# Side chains at the interface of a minibinder and FeoA

The target was bacterial ferrous iron transport protein A (FeoA).

Target sequence: MKTLDSLKVGETTKVVSVHGEHTALRRRLLDMGLTPDTEVSITRMAPLGDPIELSLRGYSLTIRKSDASLVEVL

Starting minibinder sequence: SKVEEILRIKEEVQAKLISRKEMEEIIEKLKGLGIVTEIPNTVDPDIHEFKVIAENVLFSVLFALDDDGENFYAYVFVDGPVQ

In silico complex, binder last:
């Protein structure tokens, strides 16, 4: 299973699913547009590798690597 | 210039662990240098992100709470000229 936290800056992929069923975190990730079939790119990464900045749906979103680990990607 | 002052702040804090008090002081200093807008992070409330506009230059300023639950890593990025 490949997750969003495993990508490097400049990589683009598509969301397969968001794990963590019944959690508030999963709901927030989906509400921010990390929904199945959404194209997402890693645009910036803090020097220590966490947090990371994503680009999706024409906007930018900064999340922790732990948040990104719930997001399965292609 | 205001841009030069923000670039000095960047040099001083980039990728360093700072206290909450230091973070708050930097935010107040930035408000004196430019127009500061906080970008809400509804996924993770322990990430504090700001856009700063000074002299037609846009900056992104990011504070991320460390695993210690107490201190923040600070980052300043230059996004370029304001459209």
């Amino acid at each position: 299973m490949k997750t969003l936290d495993s990508l490097k800056v400049g990589e683009t992929t598509k969301v397969v699913s968001v794990h963590g069923e019944h959690t508030a975190l999963r709901r927030r990730l989906l509400d921010m547009g990390l929904t199945p079939d959404t194209e997402v790119s890693i645009t910036r990464m803090a020097p220590l590798g966490d947090p990371i900045e994503l680009s999706l749906r024409g906007y930018s979103l900064t999340i922790r690597k732990s948040d990104a680990s719930l997001v399965e990607v292609l | 210039s205001k841009v030069e002052e923000i670039l000095r702040i960047k040099e001083e804090v980039q990728a360093k662990l700072i206290s909450r008090k230091e973070m708050e002081e930097i935010i107040e200093k930035l408000k004196g240098l430019g127009i500061v807008t906080e970008i809400p992070n509804t996924v993770d409330p322990d990430i504090h992100e700001f856009k700063v506009i000074a002299e037609n230059v846009l900056f992104s300023v990011l504070f991320a709470l460390d695993d210690d639950g107490e201190n923040f890593y600070a980052y300043v990025f230059v996004d370029g000229p304001v459209q």

Every structure and binding outcome described here was computed, and none was measured.

## The binder's strands and the loop at position 46

The first mutant changed phenylalanine 77 to tyrosine, on the binder's fifth strand, and was computed to be unfavorable relative to the start. Neither version could be placed reliably on the target, so there were no contacts to explain the cost of the added hydroxyl. Phe77 stayed.

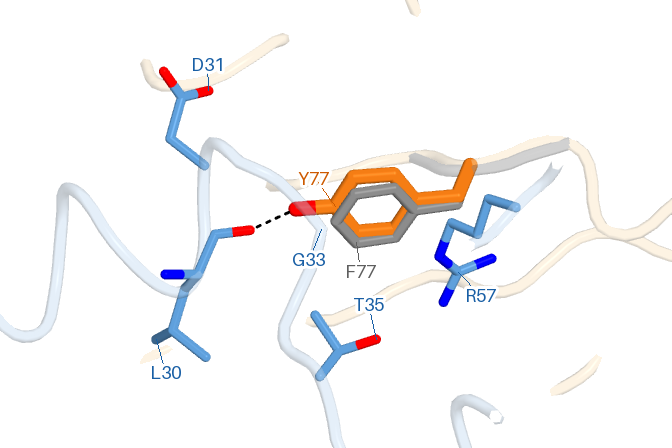
Binder phenylalanine 77 (gray) to tyrosine (orange), with the old binder laid onto the new pose and target Leu30, Asp31, Gly33, Thr35 and Arg57 in blue. Only one of the repeated predictions is pictured each time, with dashes for its possible hydrogen bonds; some don't hold up in repeat predictions, and the text doesn't count them.

Changing alanine 64 to methionine, on the fourth strand, was expected to enhance affinity greatly. The binder now took up a well-defined position, with its Met64 lying against target Asp50, Pro51 and Arg64. A long, flexible, nonpolar side chain probably filled space among these loop residues that a methyl group could not reach. This mutant became the best design so far.

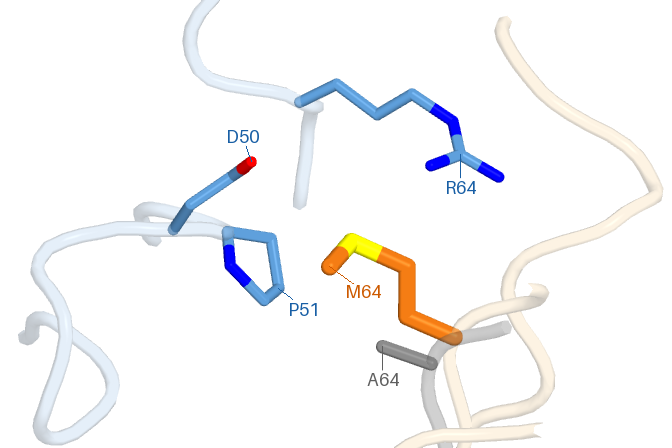
Binder alanine 64 to methionine, with target Asp50, Pro51 and Arg64.

On that background, aspartate 46 to tyrosine, in a binder loop, was computed to be strongly unfavorable. Both side chains only grazed target Arg64, and binder Phe77 even gained a contact with target Met45, so the contacts did not explain the result. The loop may have needed aspartate's charge or small size, and Asp46 was kept.

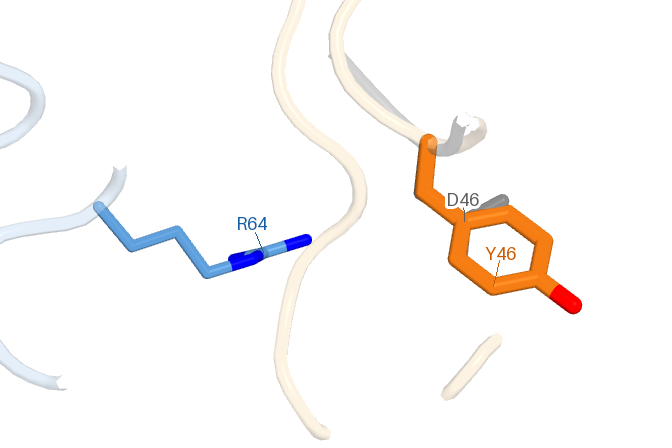
Binder aspartate 46 to tyrosine, beside target Arg64.

A double mutant, aspartate 46 to glutamine with methionine 64 to tyrosine, was expected to reduce affinity sharply. The complex lost its defined arrangement, including the packing seen at binder position 64. A rigid ring might have fitted poorly where methionine could bend, but either substitution could have been responsible. Neither was retained.

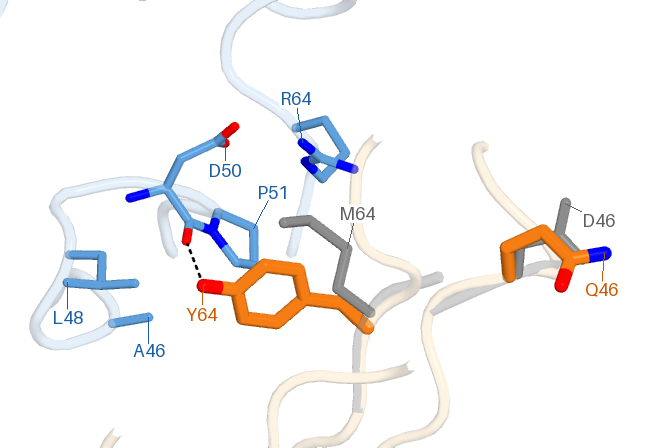
Binder methionine 64 to tyrosine and aspartate 46 to glutamine, with target Ala46, Leu48, Asp50, Pro51 and Arg64.

## The sheet facing target Arg44 and Arg64

Isoleucine 18 to valine together with serine 60 to threonine was computed to be favorable. Position 18, on the binder's first strand, made no persistent target contact in either form, while position 60, on the fourth, hydrogen bonded to target Arg44 both before and after. Threonine's branched side chain suits a strand and may have steadied that hydroxyl, although the two effects could not be separated. Both substitutions joined Met64 in the best design so far.

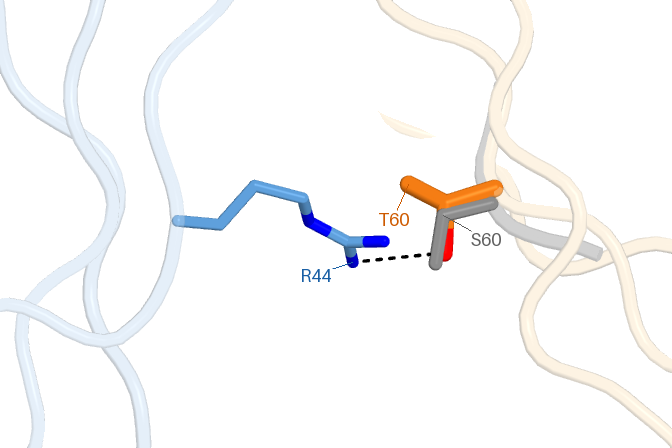
Binder serine 60 to threonine, with target Arg44.

Further along the fourth strand, leucine 65 to glutamine was expected to reduce affinity. Both residues hydrogen bonded to target Arg64 through the backbone, so that contact offered no explanation. The polar amide perhaps disturbed packing within the binder itself.

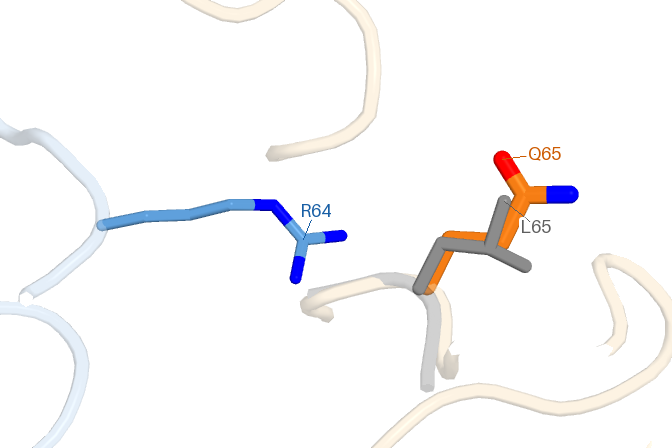
Binder leucine 65 to glutamine, near target Arg64.

Changing leucine 65 to alanine was also computed to be unfavorable. The backbone bond to target Arg64 survived, but binder Tyr73 no longer rested against target Leu48. That loss elsewhere suggested that leucine's bulk helped position the neighboring strand. Leu65 remained in place.

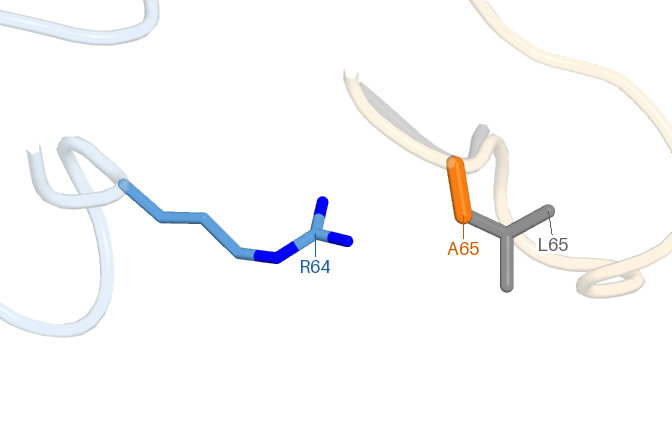
Binder leucine 65 to alanine, near target Arg64.

With phenylalanine 77 to histidine, a large reduction in affinity was expected. In the best design so far, the phenyl ring lay across target Arg44, Ala46 and Pro47. Histidine still packed against that arginine and added a hydrogen bond to it, but gave up the alanine and proline. The new polar contact apparently could not repay the loss of nonpolar coverage.

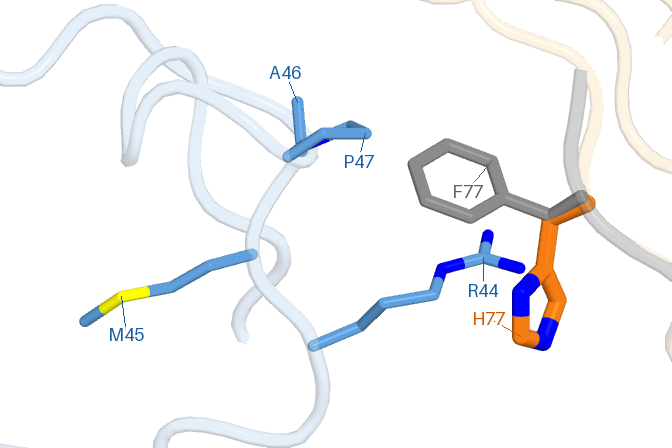
Binder phenylalanine 77 to histidine, with target Arg44, Met45, Ala46 and Pro47.

## Polar contacts around target Thr62 and Arg64

The substitution of aspartate 44 to asparagine, in the binder loop, was computed to be highly unfavorable. Aspartate had formed a salt bridge with target Arg64 while sitting close to the negative charge of target Asp67. Asparagine stayed against the arginine and hydrogen bonded to Asp67, but the salt bridge disappeared, as did the packing of binder Gln14 on target Pro47. The charge pair seemed to be worth more than relief from the nearby repulsion.

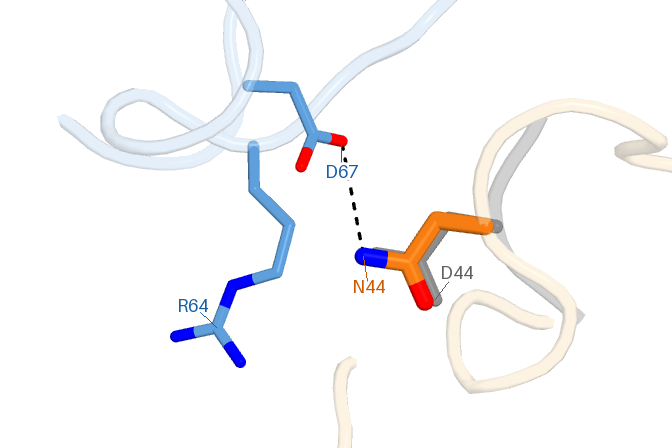
Binder aspartate 44 to asparagine, with target Arg64 and Asp67.

On the third strand, glutamate 49 to arginine was expected to reduce affinity substantially. Glutamate had hydrogen bonded to target Thr62 despite lying near target Glu53. Arginine removed that pairing of like charges and bonded to target Ser60 and Thr62, yet formed no salt bridge with Glu53, and binder Val43 lost contact with target Leu29. Accommodating the longer side chain may have shifted the binder's loop.

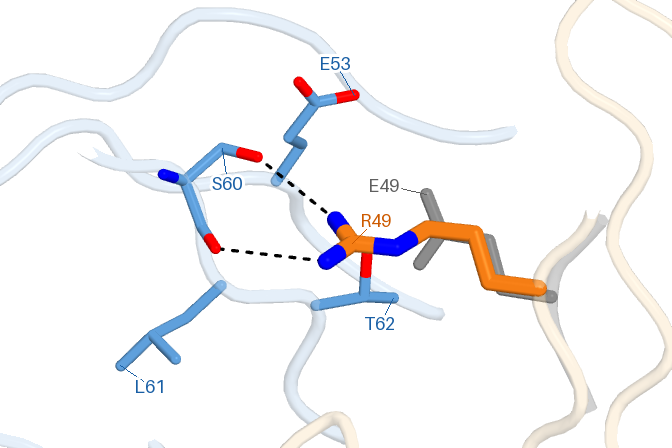
Binder glutamate 49 to arginine, with target Glu53, Ser60, Leu61 and Thr62.

Back in the loop, asparagine 41 to serine was computed to be very unfavorable. The amide had reached the backbone of target Thr62 to make a hydrogen bond, whereas serine held no lasting contact with the target, presumably because it was too short. The best design so far kept Asn41, Asp44 and Glu49.

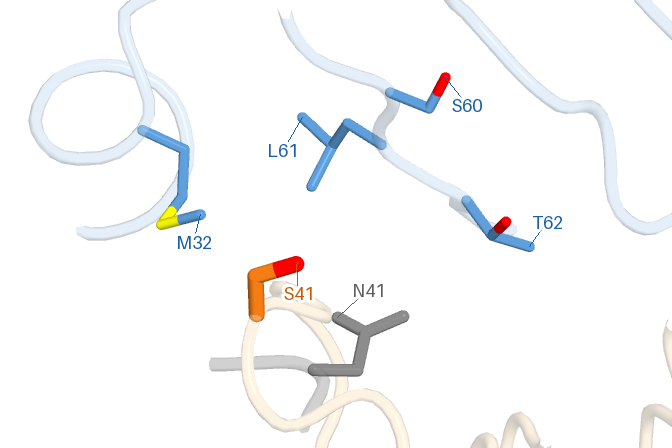
Binder asparagine 41 to serine, with target Met32, Ser60, Leu61 and Thr62.

## The fourth and fifth strands against the target's loops

Changing phenylalanine 77 to glutamate was expected to reduce affinity severely. Although an acid might have paired with target Arg44, no salt bridge appeared. The ring's broad packing shrank to a glancing contact with target Pro47, and binder Leu62 came away from target Thr62. As with histidine, this patch appeared to prefer a nonpolar face.

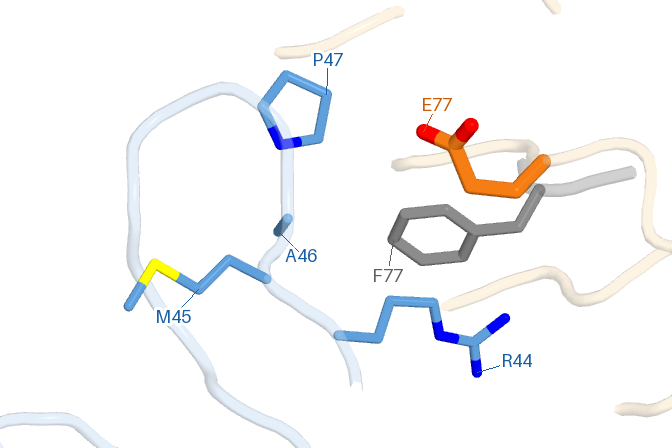
Binder phenylalanine 77 to glutamate, with target Arg44, Met45, Ala46 and Pro47.

The mutant carrying leucine 65 to isoleucine was computed to be strongly unfavorable. The backbone bond to target Arg64 persisted and binder Ile47 gained packing against that arginine, so the contacts did not account for the drop. Taken with glutamine and alanine, the result suggested that leucine's particular shape mattered, since isoleucine is equally large and nonpolar but branches closer to the backbone.

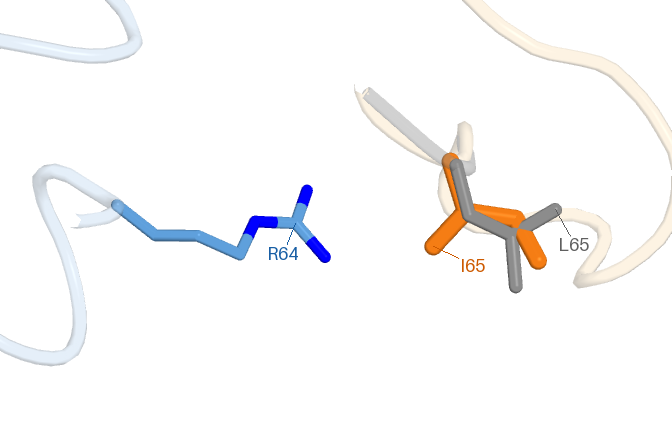
Binder leucine 65 to isoleucine, near target Arg64.

Combining glutamate 55 to aspartate with methionine 64 to lysine was expected to reduce affinity greatly. Binder Glu55, in a loop, had made no stable target contact, whereas Met64 had sat against target Asp50, Pro51 and Arg64, and the mutant had no reliable binding geometry. A positive charge beside that arginine was a plausible cause, though the substitutions were not tested apart. Both were left behind.

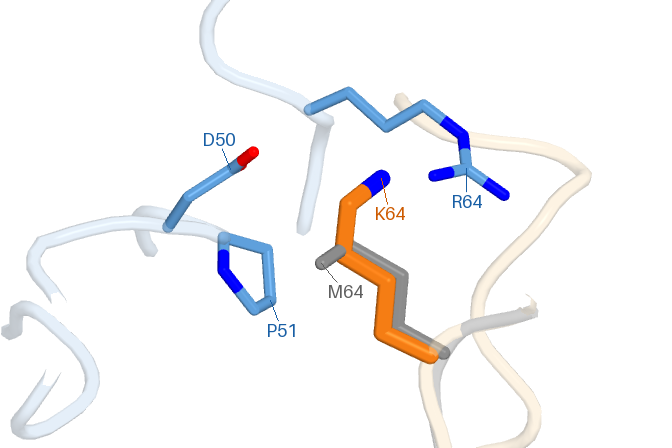
Binder methionine 64 to lysine, with the mutant laid onto the earlier design's pose beside target Asp50, Pro51 and Arg64.

## The target's Met32 helix and Pro47 loop

Threonine 42 to phenylalanine, in the binder loop, was expected to enhance affinity. Threonine had only brushed Arg28 and Met32 on the target helix, while phenylalanine packed against Met32. Aromatic rings sit well on methionine's polarizable sulfur and methyl group, which probably explained the gain. Phe42 was carried into the best design so far.

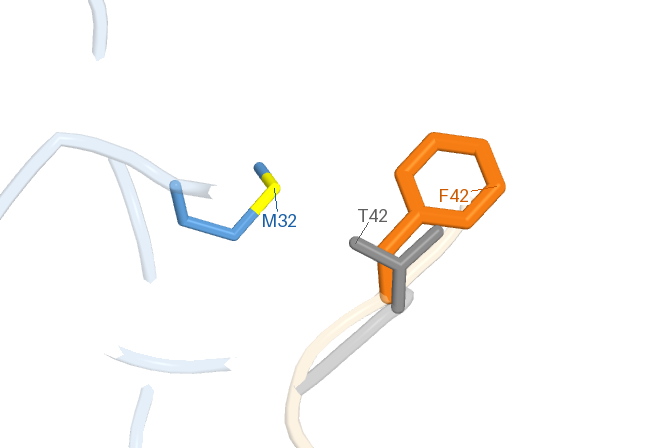
Binder threonine 42 to phenylalanine, with target Met32.

On the fifth strand, tyrosine 75 to leucine was computed to be highly unfavorable. Tyrosine had covered target Ala46 and Pro47 and hydrogen bonded to the backbone of target Asp50, but leucine merely skimmed this loop. Binder Gln14 also lost target Pro47, and binder Ala15 and Tyr73 lost target Leu48. The ring and hydroxyl together seemed to seat the whole loop against the binder, and Tyr75 stayed.

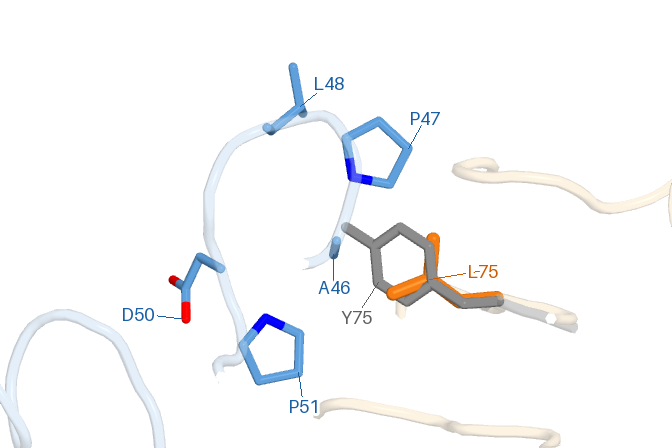
Binder tyrosine 75 to leucine, with target Ala46, Pro47, Leu48, Asp50 and Pro51.

## The whole interface

The best design overall combined isoleucine 18 to valine, threonine 42 to phenylalanine, serine 60 to threonine and alanine 64 to methionine. It was computed to be far more favorable than the start, with a confidently predicted interface.

Final sequence: SKVEEILRIKEEVQAKLVSRKEMEEIIEKLKGLGIVTEIPNFVDPDIHEFKVIAENVLFTVLFMLDDDGENFYAYVFVDGPVQ

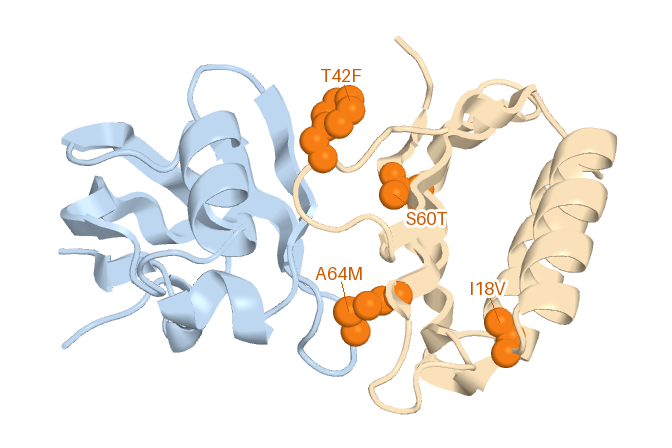
The final complex, with the target in pale blue, the binder in pale orange and the side chains that differ from the start as orange spheres.

The predictions favored a binder that covered the target from Arg44 to Pro51 with large, well-fitted side chains: a flexible methionine at binder position 64, a hydrogen-bonding tyrosine at 75 and a nonpolar phenylalanine at 77. Against the target helix they favored hydrophobic loop residues, with binder Phe42 on target Met32 and binder Val43 on target Leu29 and Met32.

Among the polar contacts, they favored an acid at binder position 44 for target Arg64, and binder Asn41 and Glu49 for target Thr62. Binder Thr60 offered a hydroxyl to target Arg44, though its predicted benefit was seen only alongside Val18. Binder Asp46 and Leu65 were best left alone despite making little side-chain contact with the target.

The changes to avoid, by these predictions, were adding polarity at binder position 77, removing the ring at 75, shortening the side chain at 41, and giving up the acids at 44 or 49 merely because a like charge lay nearby.